Client: The target is a bacterial conjugal transfer protein: MYELRVQIEAVPTVEGDILSAWFTLPIDEELFSERLGVDAESNDYRITEKELPFAEEVDEDTTVDRLNDFYYTYESLPADLKEDYGELMCHFTSLEELHQHRHDIIHYSWCKNMADVAKHLLDNDPAFAEIDERLVRYFNFEAYGQYLDDNGKFIETEHGIYELP

The starting minibinder is: QRPSLREEKLRVLRKEFKDEDIRRRLARLLENGDDDDDDDLLDIVLFFLNFILDFQRRFRERRRRRRRGGRGRRRR

Predicted starting complex, target first:
Amino acid sequence: MYELRVQIEAVPTVEGDILSAWFTLPIDEELFSERLGVDAESNDYRITEKELPFAEEVDEDTTVDRLNDFYYTYESLPADLKEDYGELMCHFTSLEELHQHRHDIIHYSWCKNMADVAKHLLDNDPAFAEIDERLVRYFNFEAYGQYLDDNGKFIETEHGIYELP
Amino acid sequence: QRPSLREEKLRVLRKEFKDEDIRRRLARLLENGDDDDDDDLLDIVLFFLNFILDFQRRFRERRRRRRRGGRGRRRR
């Protein structure tokens, strides 16, 4: 479990040491002003370090409001998507896009390969239950899993198979 | 008889079963069309093949709806 935090420095005016501090997300704007001496709604600070799963969304000019927005977006993701965030983000352009599609992603957490996915999908089709057991016994789920993989968008993680929109 | 439909069914049969004896036996049933003694087995095979083709059609349609975004989204 990652602690979601950033290090932020106040941009120096004309005098004094550079103030910096680590903040856990979401950032409380009153605490921010207390520790850095600058207004969270100003541009008088920079993000210097990041410990975030969504670090690629954050640059040195990202505002406190934007950081908190990213935090709430990320925390609203289903837990399994958060666990596989890095691999899932290879297939989306942004955290916002992943979030927009979060309910379109199907997680076959019990499936280790596409043959498992094929069996699951067929077992949940009522018409498949009417197929003679002799045919089902010799059905090549591996070949059918390859068909699904060729005609769909699936990724494998250590937590199973995800079907992406 | 329409060779493209029969050829498609034979292709599905050869692809979807892992036991060569089963594939060969079922393929012979489709080629010979024995009406007298094997009607039940032929009916079983034909039901299976029609199911597979229909499932593939439904899966492709589901993918098409999902790629269009928003519309037909699961849980939305």

Every structure and every effect on binding here is a computed prediction, not a measurement.

For the first round, is the binder edit pair E16->F/I22->L favourable or unfavourable for binding?

Consultant: Favourable by a large predicted margin, so it becomes the running best. Binder E16, in helix 1, lies against target F139 and Y144 and makes a backbone hydrogen bond with N140. F16 keeps all that and also reaches target A143 and Y147. An aromatic ring plausibly suits this largely nonpolar patch better than a carboxylate. In helix 2, L22 touches target Y138 as I22 does. The edits arrive together, so neither takes sole credit.

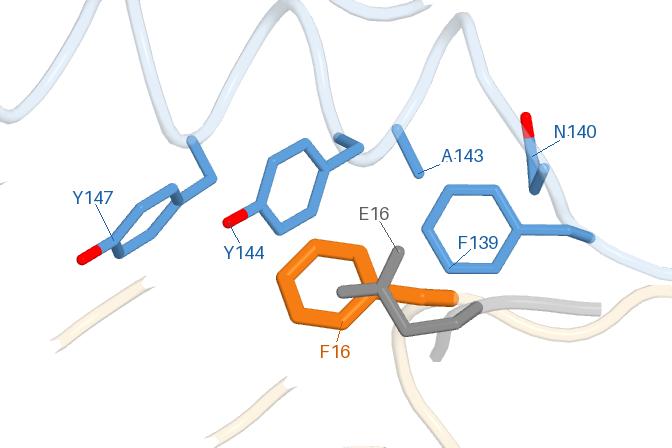
Binder edit E16->F, with the old side chain gray, the new one orange, and target F139, N140, A143, Y144 and Y147 blue. In every panel, a dashed line is a polar contact in that particular model; the text counts only contacts that most of the models share.

Client: If I add I44->K/F48->M/R63->Q, what happens to binding?

Consultant: Predicted binding increases, and all three helix 3 edits carry forward. I44 touches target D132 and L135; K44 gives up L135 but forms a salt bridge with D132, despite the nearby positive charge of target R134. M48 keeps target I131, L135 and F139 while losing F128 and V136. Q63 stays against target G152, trades a salt bridge with E163 for a hydrogen bond, and loses the bond to L164's backbone. The new charge pair may help, but its share is not isolated.

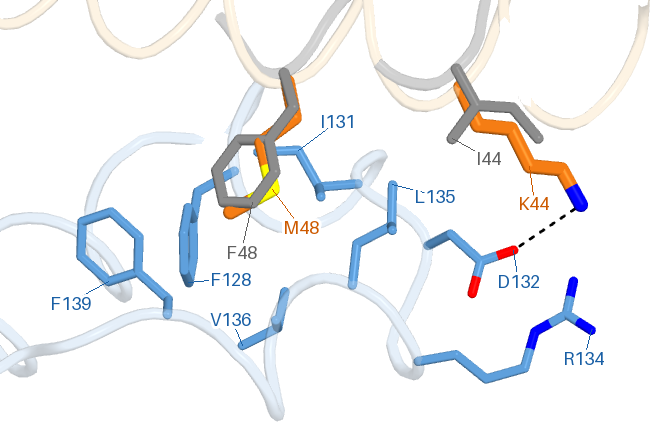
Binder edits F48->M/I44->K beside target F128, I131, D132, R134, L135, V136 and F139.

Client: Would skipping Q56->L mean missing a better binder?

Consultant: No, drop it; modelled binding declines. Binder Q56, in helix 3, rests against target Y144 and Y147, whereas L56 touches only Y147. Binder F55 also loses target D125, and binder R66 loses a hydrogen bond to target L164's backbone. The branched side chain seems to give up Y144 without gaining anything in return.

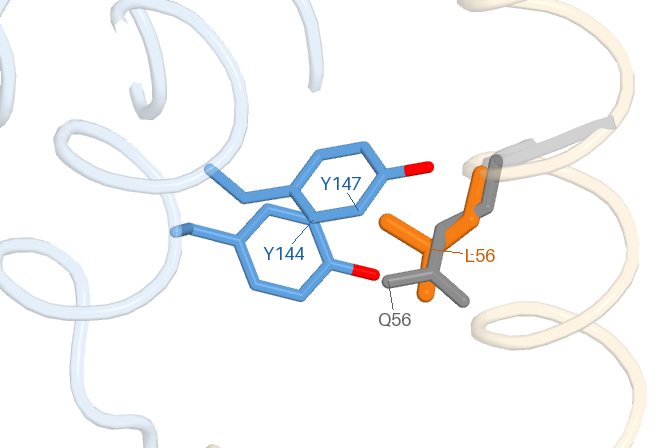
Binder edit Q56->L beside target Y144 and Y147.

Client: Does the K44->W/F55->Y/Q63->L variant hold the target more tightly?

Consultant: Seemingly not; its predicted grip loosens sharply. It cannot be placed reliably on the target, so its new contacts are unknown. Tryptophan cannot keep K44's salt bridge with target D132, nor leucine Q63's hydrogen bond with target E163. Tyrosine adds a hydroxyl where binder F55 nestles against target L121, L122, D125 and Y144. Any of these could contribute.

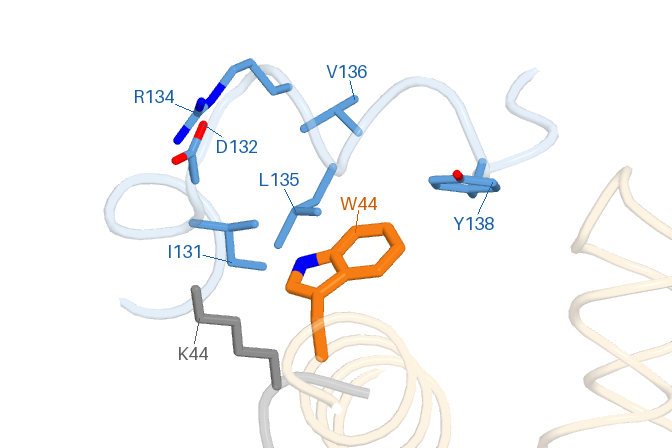
Binder edit K44->W with target I131, D132, R134 and L135.

Client: Is L22->I/F51->N/R68->E favourable or unfavourable?

Consultant: Unfavourable, by the prediction. Binder F51, in helix 3, spreads across target L122, D125, A127, F128 and I131, while the small, polar N51 only grazes A127. In a binder loop, E68 loses R68's salt bridge with target E97. I22 still meets target Y138. Losing the ring's broad nonpolar contact is a likely cost, though this round cannot separate the edits.

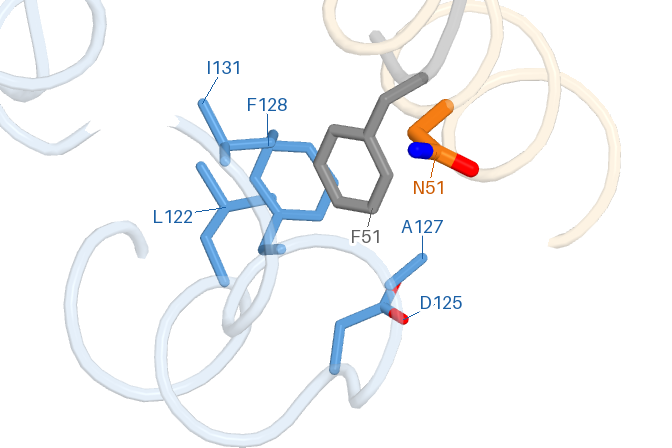
Binder edit F51->N beside target L122, D125, A127, F128 and I131.

Client: Suppose I introduce F47->Y/M48->F/G70->E. What does binding do?

Consultant: It is expected to stay put, so the running best stands. Binder Y47 lies on target E130 and I131, as F47 does. F48 regains target F128 and V136, and binder position 70, in helix 4, makes no lasting contact either way. Position 48 appears to accept either methionine or phenylalanine.

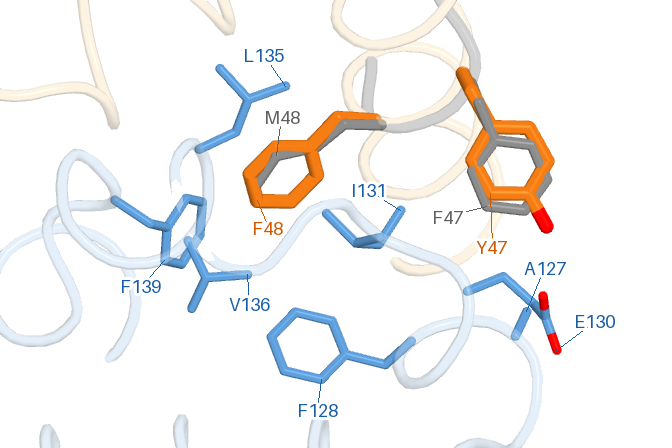
Binder edits M48->F/F47->Y with target F128, E130, I131, L135, V136 and F139.

Client: If I leave out F16->N/M48->Y/R60->N, do I lose a better binder?

Consultant: No; computed binding falls. N16 loses both F16's contacts with the target's aromatic patch and its backbone bond to target N140. Next door, binder F17 comes away from target F139, and binder K18 stops resting on Y138 and F139. Y48 keeps M48's partners, and N60, like R60, hydrogen bonds to target Y147. That points toward position 16 without proving it.

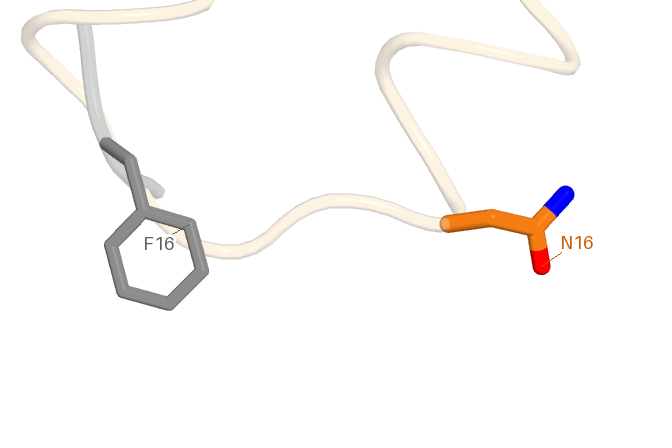
Binder edit F16->N, with the old binder laid onto the new pose.

Client: Does K18->S/Q56->Y give a tighter hold?

Consultant: Apparently not; the modelled grip stays similar, and neither edit is kept. In the binder loop, S18 retains the backbone hydrogen bond with target Y138 but sheds K18's packing against Y138, F139 and N140. Y56 leaves target Y144, keeps Y147, and adds L148 and N151, hydrogen bonding to the latter. Binder I52 picks up target Y144, while binder R60 loses its bond to Y147. Gains and losses may cancel.

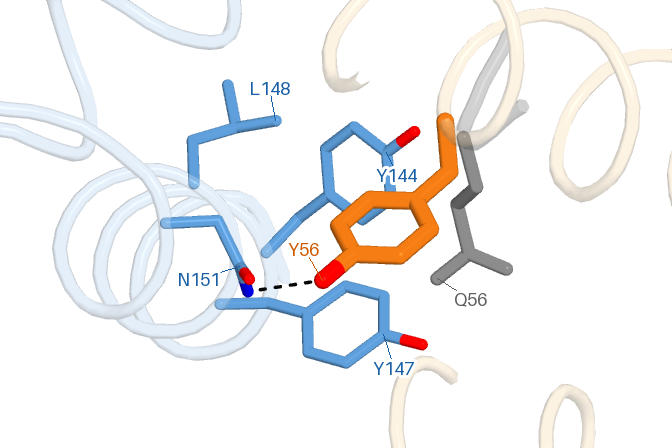
Binder edit Q56->Y beside target Y144, Y147, L148 and N151.

Client: Would you call V45->A/R73->K favourable or unfavourable?

Consultant: Neither; it looks neutral in the prediction and is set aside. In helix 3, A45 still touches target L135, as V45 does, and binder L41 now joins it, perhaps making up for the smaller side chain. Binder I52 gains target Y144, while binder F17 loses target Y138. Neither residue at 73 steadily engages the target.

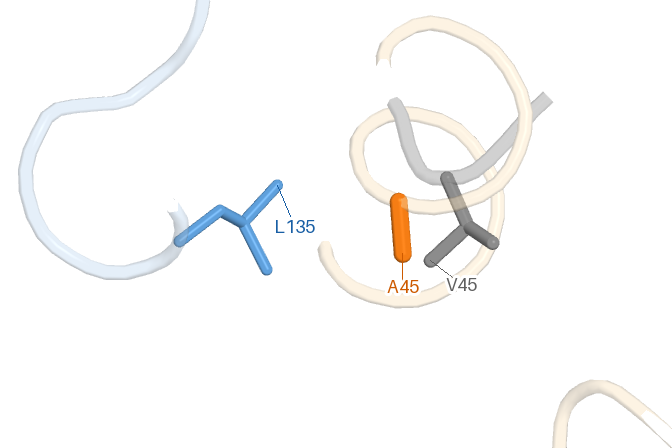
Binder edit V45->A beside target L135.

Client: What happens to binding with R74->L?

Consultant: Predicted binding holds level, and the running best is unchanged. Neither arginine nor leucine at this helix 4 position settles against the target, so there is presumably little to gain or lose.

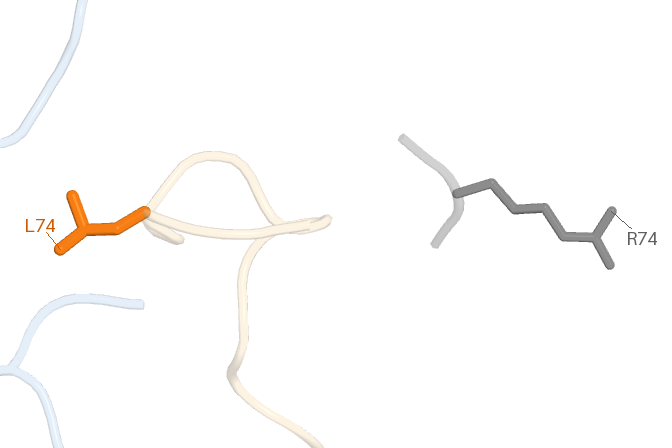
Binder edit R74->L, with the old binder overlaid on the new pose.

Client: Would dropping F16->H/F17->I cost me a better binder?

Consultant: No, drop it; binding is predicted to weaken. H16 keeps the backbone bond to target N140 and still meets A143 and Y144, but loses F139 and Y147. Binder F17 lies against target Y138 and F139, whereas I17 merely brushes Y138. Contacts along helix 3 shift too. This aromatic surface seems to prefer two phenyl rings to a more polar ring and a branched chain.

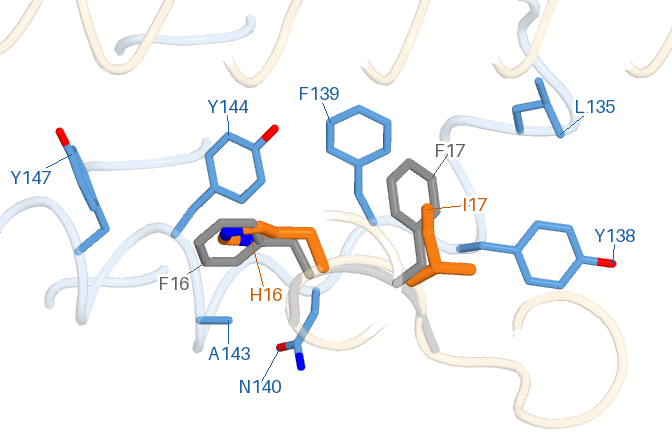
Binder edits F16->H/F17->I with target Y138, F139, N140, A143, Y144 and Y147.

Client: Does the L22->N/K44->G/F59->L variant grip more firmly?

Consultant: Seemingly not; the computed grip is far weaker, with no trustworthy bound arrangement to inspect. In the running best, L22 touches target Y138, K44 pairs with target D132, and F59 covers target L148, N151 and F154. The edits make the first polar, remove the second's side chain and shrink the third. Glycine may also destabilize helix 3, but the blame cannot be divided.

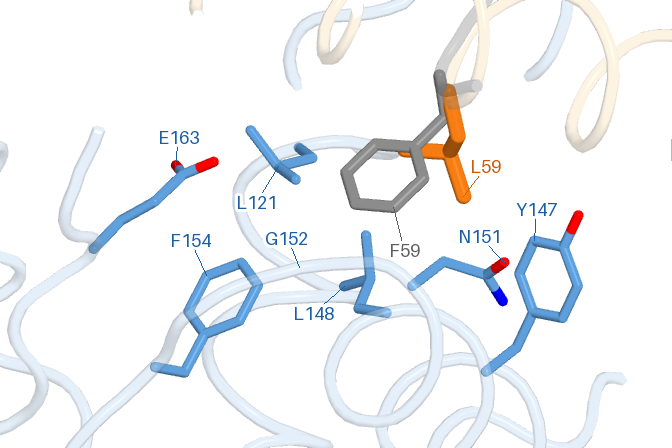
Binder edit F59->L with target L148, N151, G152 and F154.

Client: Is Q63->I favourable or unfavourable for binding?

Consultant: Neither; the prediction is about the same, so Q63 stays. I63 still touches target G152 but cannot hydrogen bond to E163. Binder R66 gains target P165 and loses its bond to L164's backbone. Q63's hydrogen bond therefore looks dispensable.

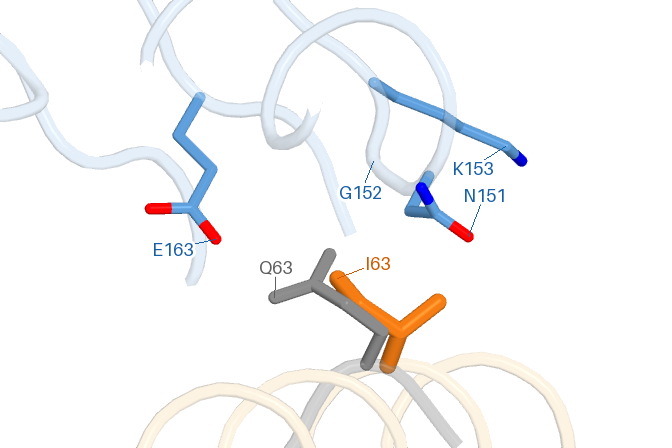
Binder edit Q63->I beside target N151, G152, K153 and E163.

Client: If I introduce L22->V, how does binding respond?

Consultant: Predicted binding increases, making this the running best. Both leucine and valine rest on target Y138, so the contacts do not explain the gain. The shorter nonpolar side chain may let helix 2 sit more comfortably. As the only edit, it does earn the credit.

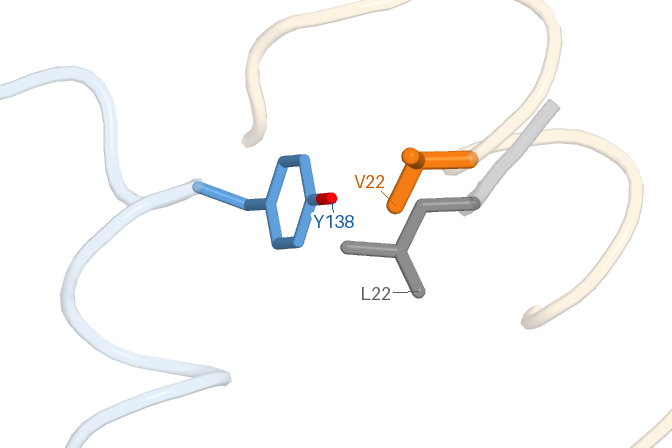
Binder edit L22->V beside target Y138.

Client: Would I miss a better binder by passing over R58->A/R62->M?

Consultant: No; expected binding declines. On helix 3, R58 forms a salt bridge with target D125 and R62 with target E163, and neither replacement keeps a stable contact. Binder R66 also loses target I106 and its hydrogen bonds to the backbone of E163 and L164. These acidic target residues seem to reward positive partners, though either bridge could matter more.

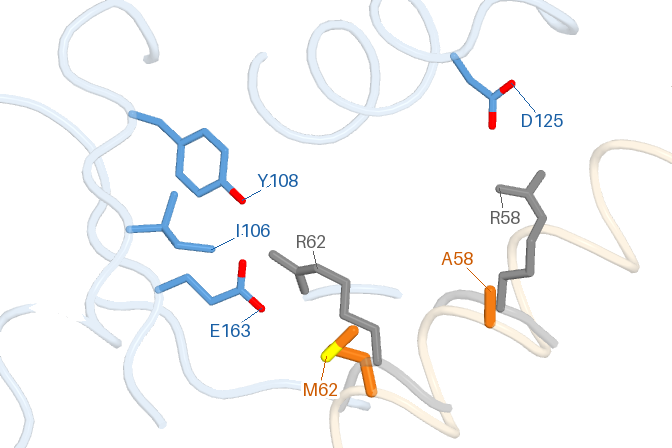
Binder edits R62->M/R58->A with target I106, Y108, D125 and E163.

Client: Does R75->P hold on more tightly?

Consultant: It seems not; the predicted hold is similar, and the edit is not kept. Neither residue at this helix 4 position has a steady partner on the target. Binder R68 gains contact with target P165, including a hydrogen bond, without evident benefit.

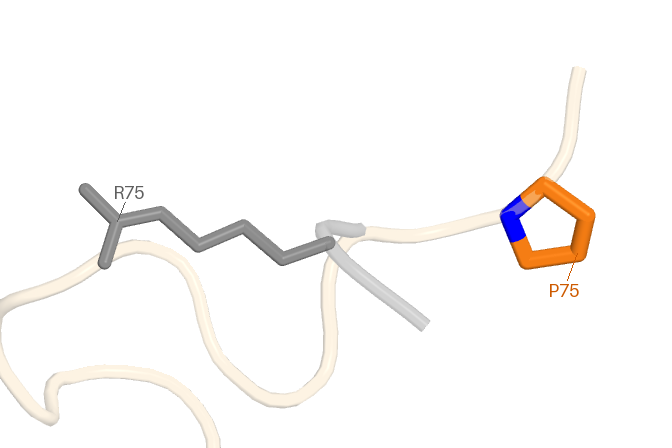
Binder edit R75->P, with the old binder superimposed on the new pose.

Client: Is Q56->M/R60->E favourable or unfavourable?

Consultant: Neither; it is modelled as neutral, so the running best stands. M56 keeps both target Y144 and Y147 and adds a backbone hydrogen bond with Y147. Unbranched like glutamine, methionine may fit where leucine does not. Binder R60 only skims target Y147 here, while E60 leans on it and hydrogen bonds to it, with no net gain for the pair.

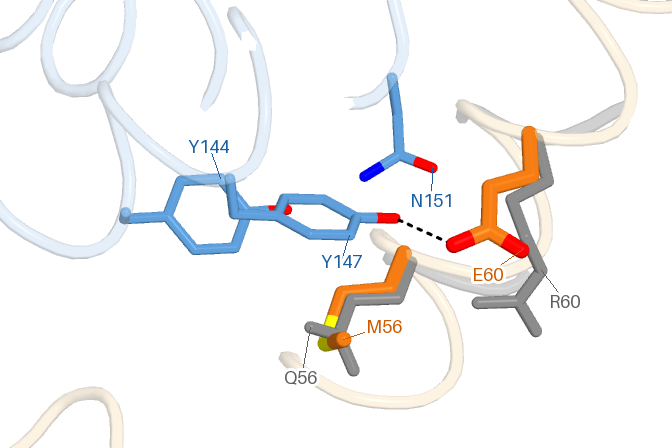
Binder edits Q56->M/R60->E beside target Y144, Y147 and N151.

Client: What happens to binding with V22->E/K44->R/R66->W?

Consultant: Predicted binding decreases, so these edits are left out. Binder R66 touches target I106, forms a salt bridge with E163, and hydrogen bonds to the backbone of D104, E163 and L164. W66 exchanges all that for contact with target P165. E22 still meets target Y138 but puts a charge beside its ring, while R44 preserves the bridge to target D132. The lost polar network is a plausible cause, though not an isolated one.

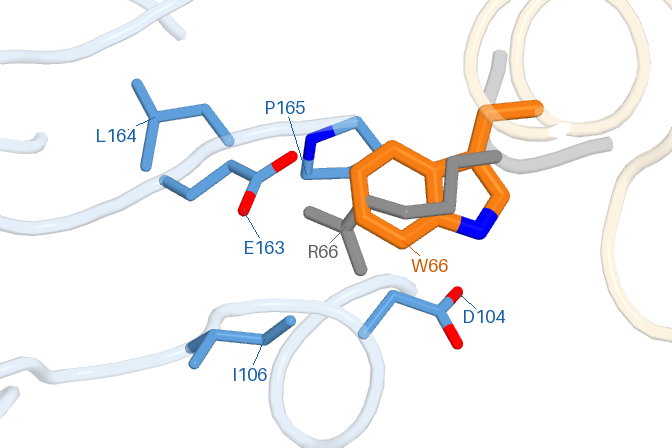
Binder edit R66->W with target D104, I106, E163, L164 and P165.

Client: Which design comes out best overall?

Consultant: The one carrying E16->F/I22->V/I44->K/F48->M/R63->Q relative to the start. It is predicted to bind far better, with a confidently modelled interface: QRPSLREEKLRVLRKFFKDEDVRRRLARLLENGDDDDDDDLLDKVLFMLNFILDFQRRFRERQRRRRRGGRGRRRR

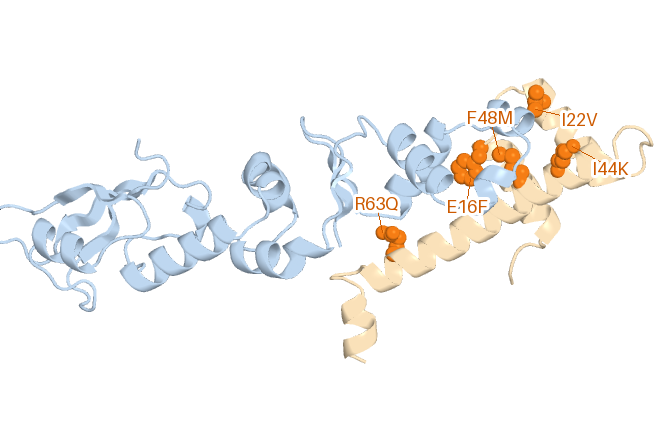
The whole final complex, with the target pale blue, the binder pale orange, and side chains that differ from the start as orange spheres.

Client: What does this target want from a binder?

Consultant: The predictions favour a nonpolar core flanked by positive charges. Binder F16 and F17 supply rings for the target's aromatic patch of Y138, F139, Y144 and Y147, supported by backbone hydrogen bonds from binder positions 16 and 18. At binder position 22, valine is preferred to leucine.

Along helix 3, binder F47, F51, F55 and F59, with methionine or phenylalanine at 48, cover the surface that includes target I131, L135, L122 and L148. Binder position 56 suits glutamine and appears to tolerate methionine or tyrosine. Around that core, binder K44 pairs with target D132, binder R58 with target D125, and binder R62 and R66 with target E163.

The predictions disfavour leucine at 56, and variants that put smaller or more polar residues in place of the rings at 16, 17, 51, 55 and 59 or strip those flanking charges, although most of that evidence comes from combined edits. The changes tried in helix 4 make little predicted difference.